The target is Gbem_3424, a bacterial protein of the UPF0102 family. Its binding site comprises one face of a helix, the loop and strand that follow, and the end of the chain shown.

Target sequence: MPDKSSNSSLGGIGESIAVTFLKGQGFKIVECNFRSVCGEIDIIARDGRALVFVEVKCRKNYNYGVPQLAVTPFKQRQISKAALVWLSKKKLFDAEARFDVVAIVLREHELPVIEHIRNAFELAY

The binder is a nanobody, with this starting sequence: QVQLQESGGGLVQPGGSLRLSCAASGFTFSRGAMSWVRQAPGKGLEVVSDIFNEGSPLYYADSVRGRFTISRDNAKNTLYLQMNSLKPEDTAVYYCAKIALRPAGSGSGYRGPGTQVTVSS

Co-folded model of the target and the binder:
Amino acid sequence: MPDKSSNSSLGGIGESIAVTFLKGQGFKIVECNFRSVCGEIDIIARDGRALVFVEVKCRKNYNYGVPQLAVTPFKQRQISKAALVWLSKKKLFDAEARFDVVAIVLREHELPVIEHIRNAFELAY
Amino acid sequence: QVQLQESGGGLVQPGGSLRLSCAASGFTFSRGAMSWVRQAPGKGLEVVSDIFNEGSPLYYADSVRGRFTISRDNAKNTLYLQMNSLKPEDTAVYYCAKIALRPAGSGSGYRGPGTQVTVSS
């Protein structure tokens, strides 16, 4: 069973769903919830040779439309900086990589709606 | 093409200091995050410290935190590593590297030929 604190919040639920979804797509999960002083990365995975840094967006579908899929320029910079820190900690200074978004809408009494946006943004400066 | 050239290595006694420099050309230096990487005898590569393109430090290895300071001068296209309180375990070849997260199928990263640092009495 996942940690109750990590799965009882909307973010933790979304990340668990995203992990299961990505594994079903053939990705190998490398690390979850990487934190640095520069930013955070929800999921780090491999799709073949490529590292995939994944931002998970999750919300409940009560009185709202679909979640905003775009990652703000500020968030892009935070994720990019965190990815560079992660690369350094793995004794790497170079990697093939991309940044994806997994957007999840939780639905009452139904399976979640999942949208996977590959290459959602490029390394931000 | 990317060119990186380290300098400033040498023989120094324990507790001493050295300042390494890396001259960079062949890319827009002010847009590149940079790294100092070292390889001690018989060991693999270890990332020592990284710096963002604008000059804020990004990372220090635990073994060097508080003793080494990474910096850069974007006007001079130069990366620096100030190494204080040197220990024998800091003995290594030190490499300057351009950090890269690249789309799949696009080439490899770049580093210089390295400069030797030897800490010995």

Residues are numbered sequentially along each chain, not by an antibody scheme, and all mutations are in the binder. Every structure and binding outcome described here is computed rather than measured.

## Variant 1

This variant has aspartate in place of Leu58, glutamine in place of Ile99 and isoleucine in place of Leu101. All three original residues touch target Leu84, Ile99 only lightly. Predicted binding is far weaker, and no reliable complex emerges. Polar side chains at 58 and 99 may suit this hydrophobic surface poorly.

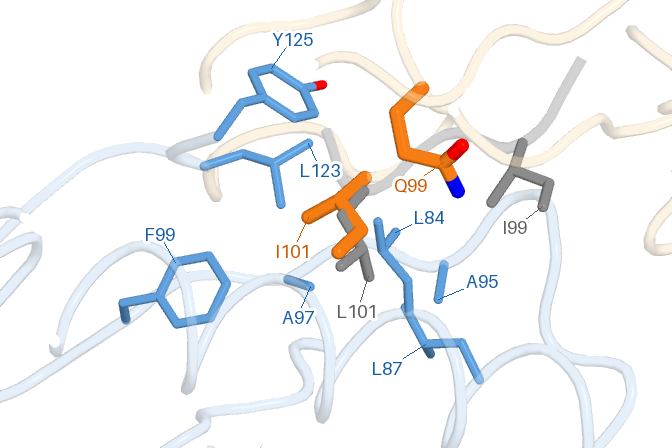
Ile101 and Gln99 near target Leu84, Leu87 and Phe99, with old side chains gray, new ones orange and target residues blue. The close-ups each come from a single predicted structure, whose polar contacts are dashed; the text goes by what most predictions agree on, which may be fewer bonds.

## Variant 2

Isoleucine in place of Leu101 now comes alone. This CDR3 leucine sits among target Phe53, Leu84, Leu87, Ala97, Phe99 and Leu123. Predicted affinity rises, and the variant becomes the parent sequence. Isoleucine keeps all these partners except Phe53, so the contacts do not explain the gain.

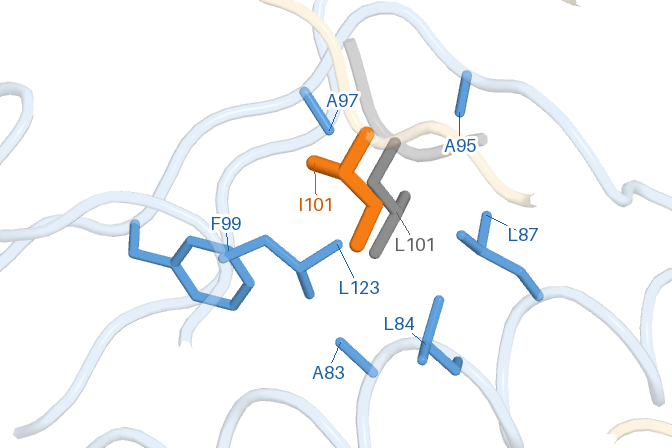
Isoleucine in place of Leu101, among target Leu84, Leu87, Phe99 and Leu123.

## Variant 3

Arginine stands in place of Ala100, whose backbone hydrogen-bonds to those of target Phe93 and Ala95. Predicted binding is essentially unchanged, and the parent sequence stays. Arginine only grazes Ala95, but a new contact between binder Leu45 and target Phe93 may offset the lost bonds.

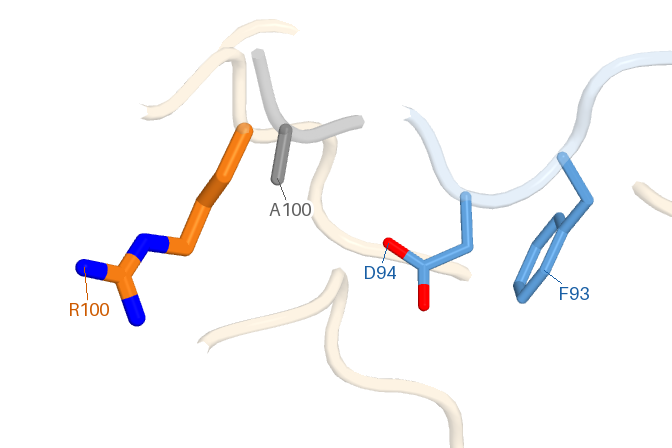
Arginine in place of Ala100, beside target Phe93 and Asp94.

## Variant 4

The mutations are glutamate in place of Phe52, tryptophan in place of Ala100 and tyrosine in place of Ile101. Phe52, in CDR2, rests against target Lys81, Leu84 and Tyr125. Predicted binding is greatly reduced. Glu52 merely brushes Lys81, Trp100 meets target Leu87, and Tyr101 has no stable partner, perhaps being too large for the hydrophobic patch.

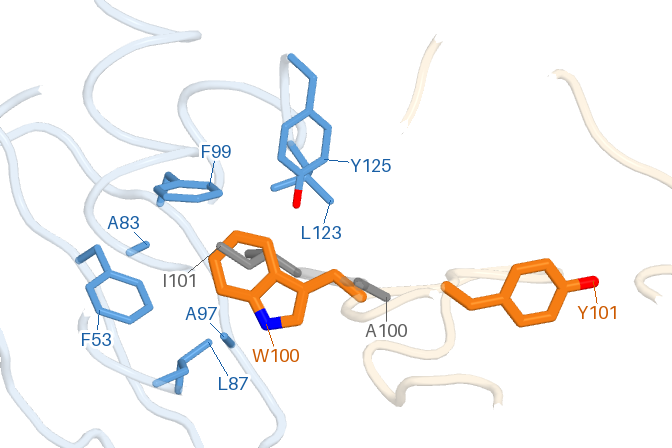
Tyr101 and Trp100 near target Leu87, Phe99 and Leu123, with the parent overlaid on the new pose.

## Variant 5

Isoleucine in place of Asn53 accompanies aspartate in place of Tyr59 and histidine in place of Gly109. On the target, Asn53 touches Tyr125, Tyr59 lies against Ser88 and Lys89, and the Gly109 backbone bonds to Asp94. Predicted affinity falls sharply. Asp59 forms a salt bridge with target Lys91 and His109 hydrogen-bonds to Asp94, apparently without repaying the packing lost at 53 and 59.

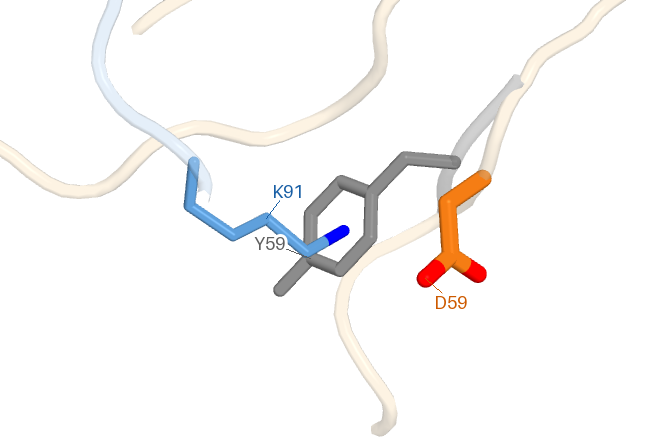
Aspartate in place of Tyr59, near target Lys91, with the parent overlaid on the new pose.

## Variant 6

CDR3 receives phenylalanine in place of Ile99, arginine in place of Ala100 and serine in place of Ala104. Ile99 contacts target Leu84, and Ala104 target Glu96. The variant ranks far lower. The new ring reaches target Leu84, Ser88 and Phe93, while binder Ile101 loses Leu84, which suggests crowding. Ser104 makes no lasting contact.

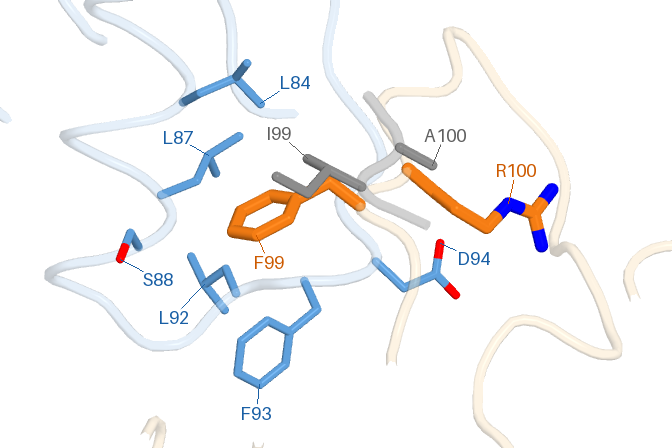
Binder Arg100 and Phe99 beside target Leu84, Ser88, Phe93 and Asp94.

## Variant 7

Arginine in place of Gly32, which grazes target Tyr125, joins aspartate in place of Tyr59 and glycine in place of Ala100. Predicted binding is weaker. Arg32 gains no contact, and Gly100 bonds only to target Phe93. Asp59 pairs with target Lys89, probably a poor exchange for aromatic packing.

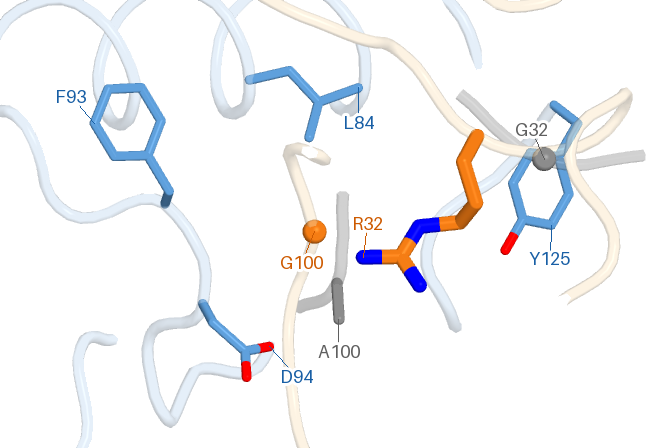
Gly100 and Arg32 with target Phe93, Asp94 and Tyr125.

## Variant 8

The sole mutation is tyrosine in place of Gly32, in CDR1 beside target Tyr125. It is expected to hurt. The ring makes only glancing contact, and binder Ala100 loses its backbone bonds to the target, possibly through a shift in pose.

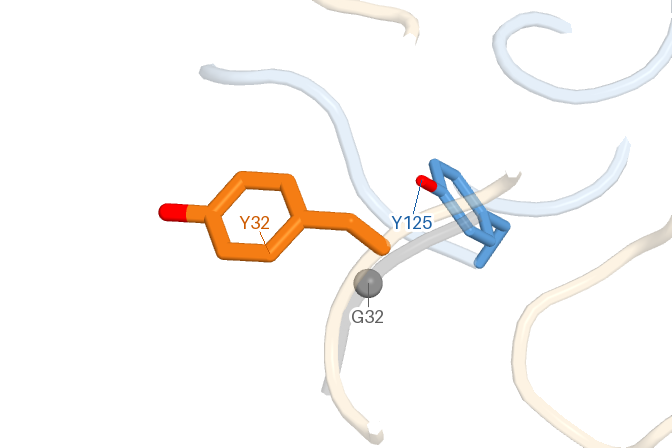
Tyrosine in place of Gly32, near target Tyr125.

## Variant 9

Histidine in place of Tyr59 changes the ring lying against target Ser88 and Lys89. Predicted binding is much reduced, with no dependable pose. A smaller, more polar ring may cover the end of the helix inadequately.

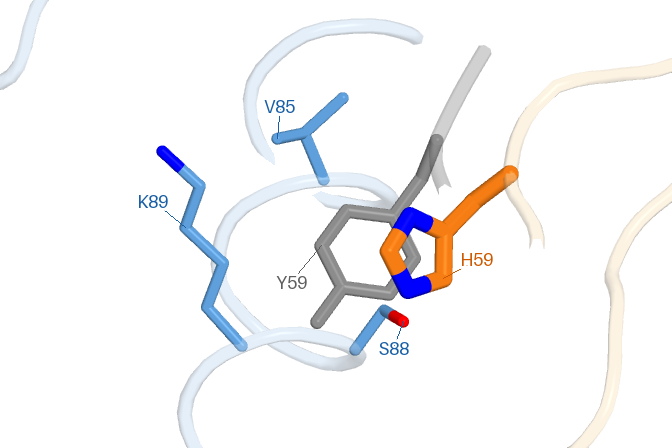
Histidine in place of Tyr59, near target Val85, Ser88 and Lys89.

## Variant 10

Glycine stands in place of Ser35, a CDR1 residue without a stable target partner. Predicted binding is about the same, and the mutation is not kept. Binder Ile99 gains target Phe93, but position 35 remains out of contact, which probably explains the tolerance.

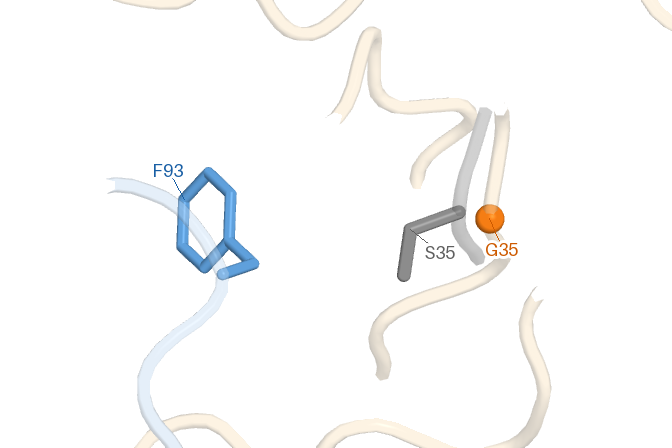
Glycine in place of Ser35, with target Phe93.

## Variant 11

This variant combines glutamate in place of Ser35, tryptophan in place of Ile99 and valine in place of Pro103. Ile99 touches target Leu84, while Pro103 skims target Glu96 and Ala97. Predicted affinity falls steeply, and the complex cannot be placed reliably. Excess bulk at 99 is a plausible cause, though not an isolated one.

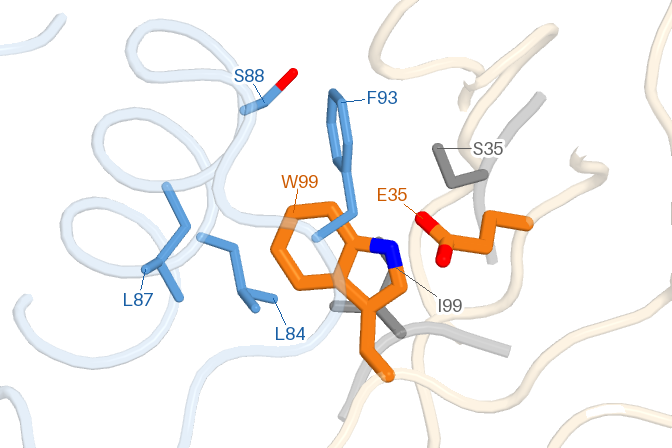
Trp99 and Glu35 near target Leu84, Leu87, Ser88 and Phe93.

## Variant 12

Tyrosine in place of Gly32 and arginine in place of Ala100 return, with leucine in place of Phe52, which contacts target Lys81, Leu84 and Tyr125. Predicted binding is improved, giving a new parent sequence. Leu52 retains Lys81 and Tyr125, and binder Ala33 gains packing and a backbone hydrogen bond with Tyr125. The smaller leucine may let CDR1 approach, but it is never tested alone, so the credit belongs to the combination.

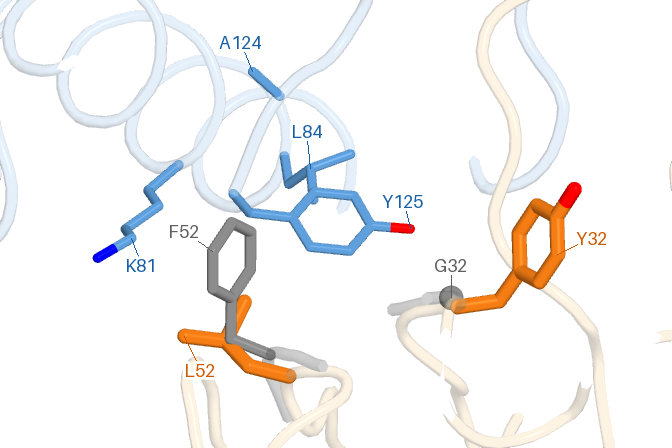
Leu52 and Tyr32 beside target Lys81, Leu84 and Tyr125.

## Variant 13

Asparagine stands in place of Tyr59, which still rests on target Ser88 and Lys89. The variant ranks far below its parent. Asn59 hydrogen-bonds to Ser88, but a small polar group again seems unable to replace the tyrosine's broad surface.

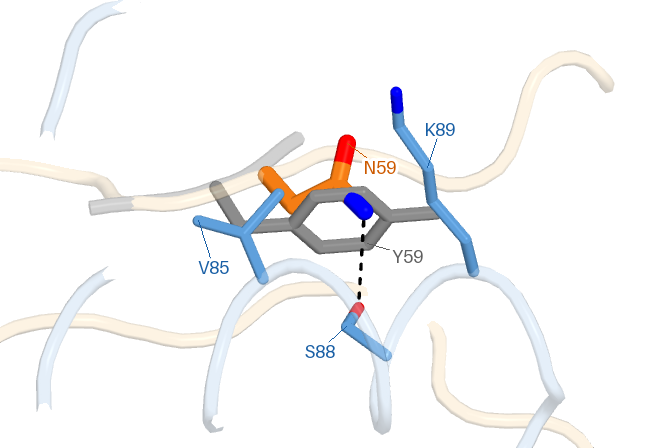
Asparagine in place of Tyr59, near target Val85, Ser88 and Lys89.

## Variant 14

The mutations are serine in place of Asn53, phenylalanine in place of Arg100 and leucine in place of Pro103. Asn53 contacts target Tyr125, while the others graze target Leu123 and Ala97, respectively. Predicted binding is far weaker. Ser53 keeps Tyr125 and Phe100 restores backbone bonds to target Phe93 and Ala95. The cost may lie on the target helix, where binder Val47 loses Ser88 and binder Ile99 loses Leu84.

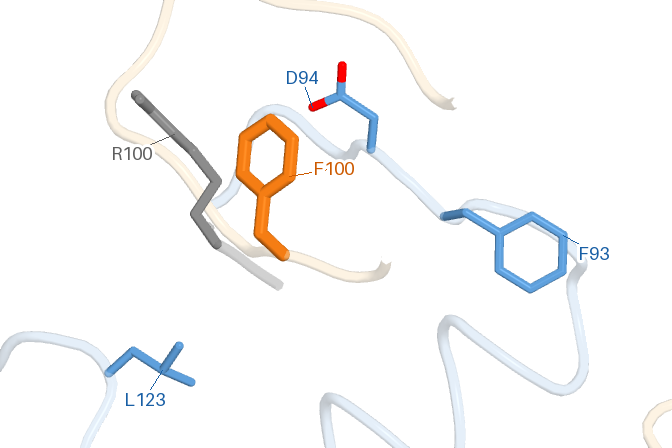
Phenylalanine in place of Arg100, with target Phe93, Asp94 and Leu123.

## Variant 15

Phenylalanine in place of Leu52 comes with aspartate in place of both Asn53 and Ala104. Leu52 and Asn53 share target Tyr125, and Ala104 skims target Glu96. The combination is expected to hurt considerably. Asp53 forms a salt bridge with target Arg77, but positions 52 and 53 leave Tyr125 and binder Ala33 loses its bond there, which may outweigh the new charge pair.

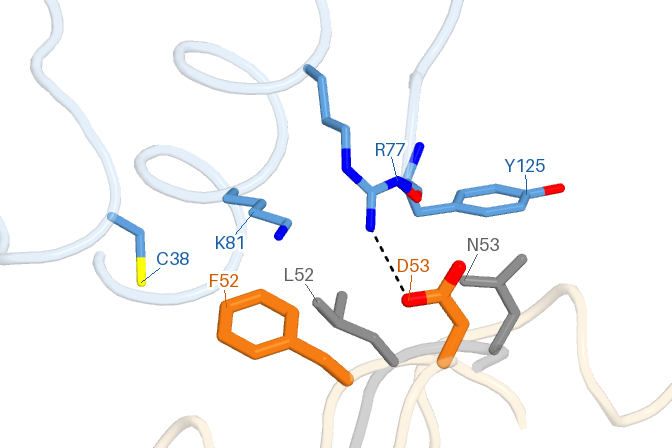
Phe52 and Asp53 with target Cys38, Arg77, Lys81 and Tyr125.

## Variant 16

Leucine in place of Ile101 restores the starting residue where isoleucine touches target Leu84, Leu87, Ala97, Phe99 and Leu123. Predicted affinity rises, and this becomes the parent sequence. Leucine gives up the helix contacts and adds target Arg98 on the strand. The reversal of variant 2 suggests that the better shape depends on the residues at 32, 52 and 100.

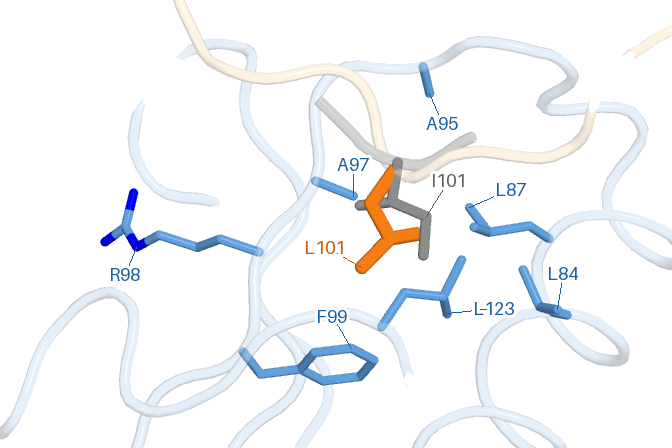
Leucine in place of Ile101, among target Ala97, Arg98, Phe99 and Leu123.

## Variant 17

Lysine stands in place of Gly109, whose backbone hydrogen-bonds to target Asp94. Predicted binding is reduced. Despite its complementary charge, lysine finds no stable partner, perhaps because the loop shifts.

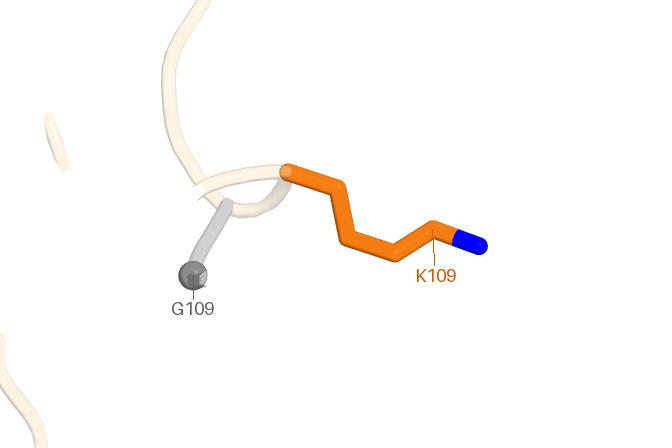
Lysine in place of Gly109, with the parent overlaid on the new pose and no target residue close enough to draw.

## What the predictions favor

Variant 16 is the best design overall and ranks far above the start. It carries tyrosine in place of Gly32, leucine in place of Phe52 and arginine in place of Ala100, and in its confidently modelled interface Arg100 forms a salt bridge with target Asp94.

Final sequence: QVQLQESGGGLVQPGGSLRLSCAASGFTFSRYAMSWVRQAPGKGLEVVSDILNEGSPLYYADSVRGRFTISRDNAKNTLYLQMNSLKPEDTAVYYCAKIRLRPAGSGSGYRGPGTQVTVSS

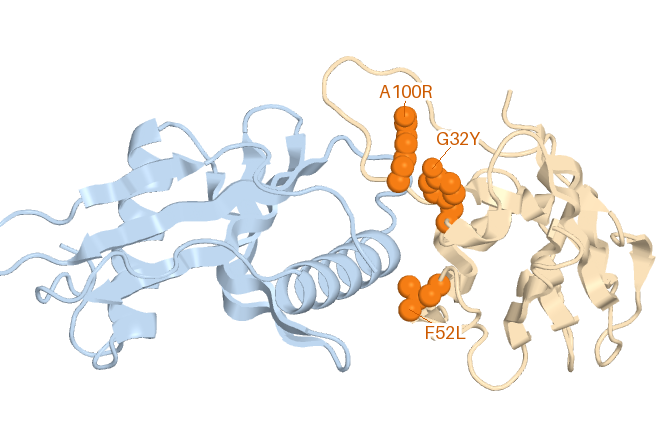
The final complex, with the target pale blue, the binder pale orange and side chains that differ from the start as orange spheres.

The predictions favor a hydrophobic interface with polar anchors. Binder position 101 suits leucine or isoleucine, depending on context, against target Ala97, Phe99 and Leu123. Binder Leu58, Ile99 and Tyr59 cover the target helix, where Asp50 bonds to target Ser88, while framework Val37, Leu45 and Val47 surround target Phe93. Binder Ala33, Leu52 and Asn53 hold target Tyr125, and binder Arg100, Arg102 and the Gly109 backbone engage the target's acidic loop at Asp94 and Glu96.

The clearest change to avoid is a smaller polar residue in place of Tyr59, and lysine at 109 is also disfavored. Aromatic residues at 99 or 101 and acidic ones at 52, 53 or 58 look unfavorable too, although they appear only in combinations. In these predictions, salt bridges gained at the expense of packing do not strengthen binding.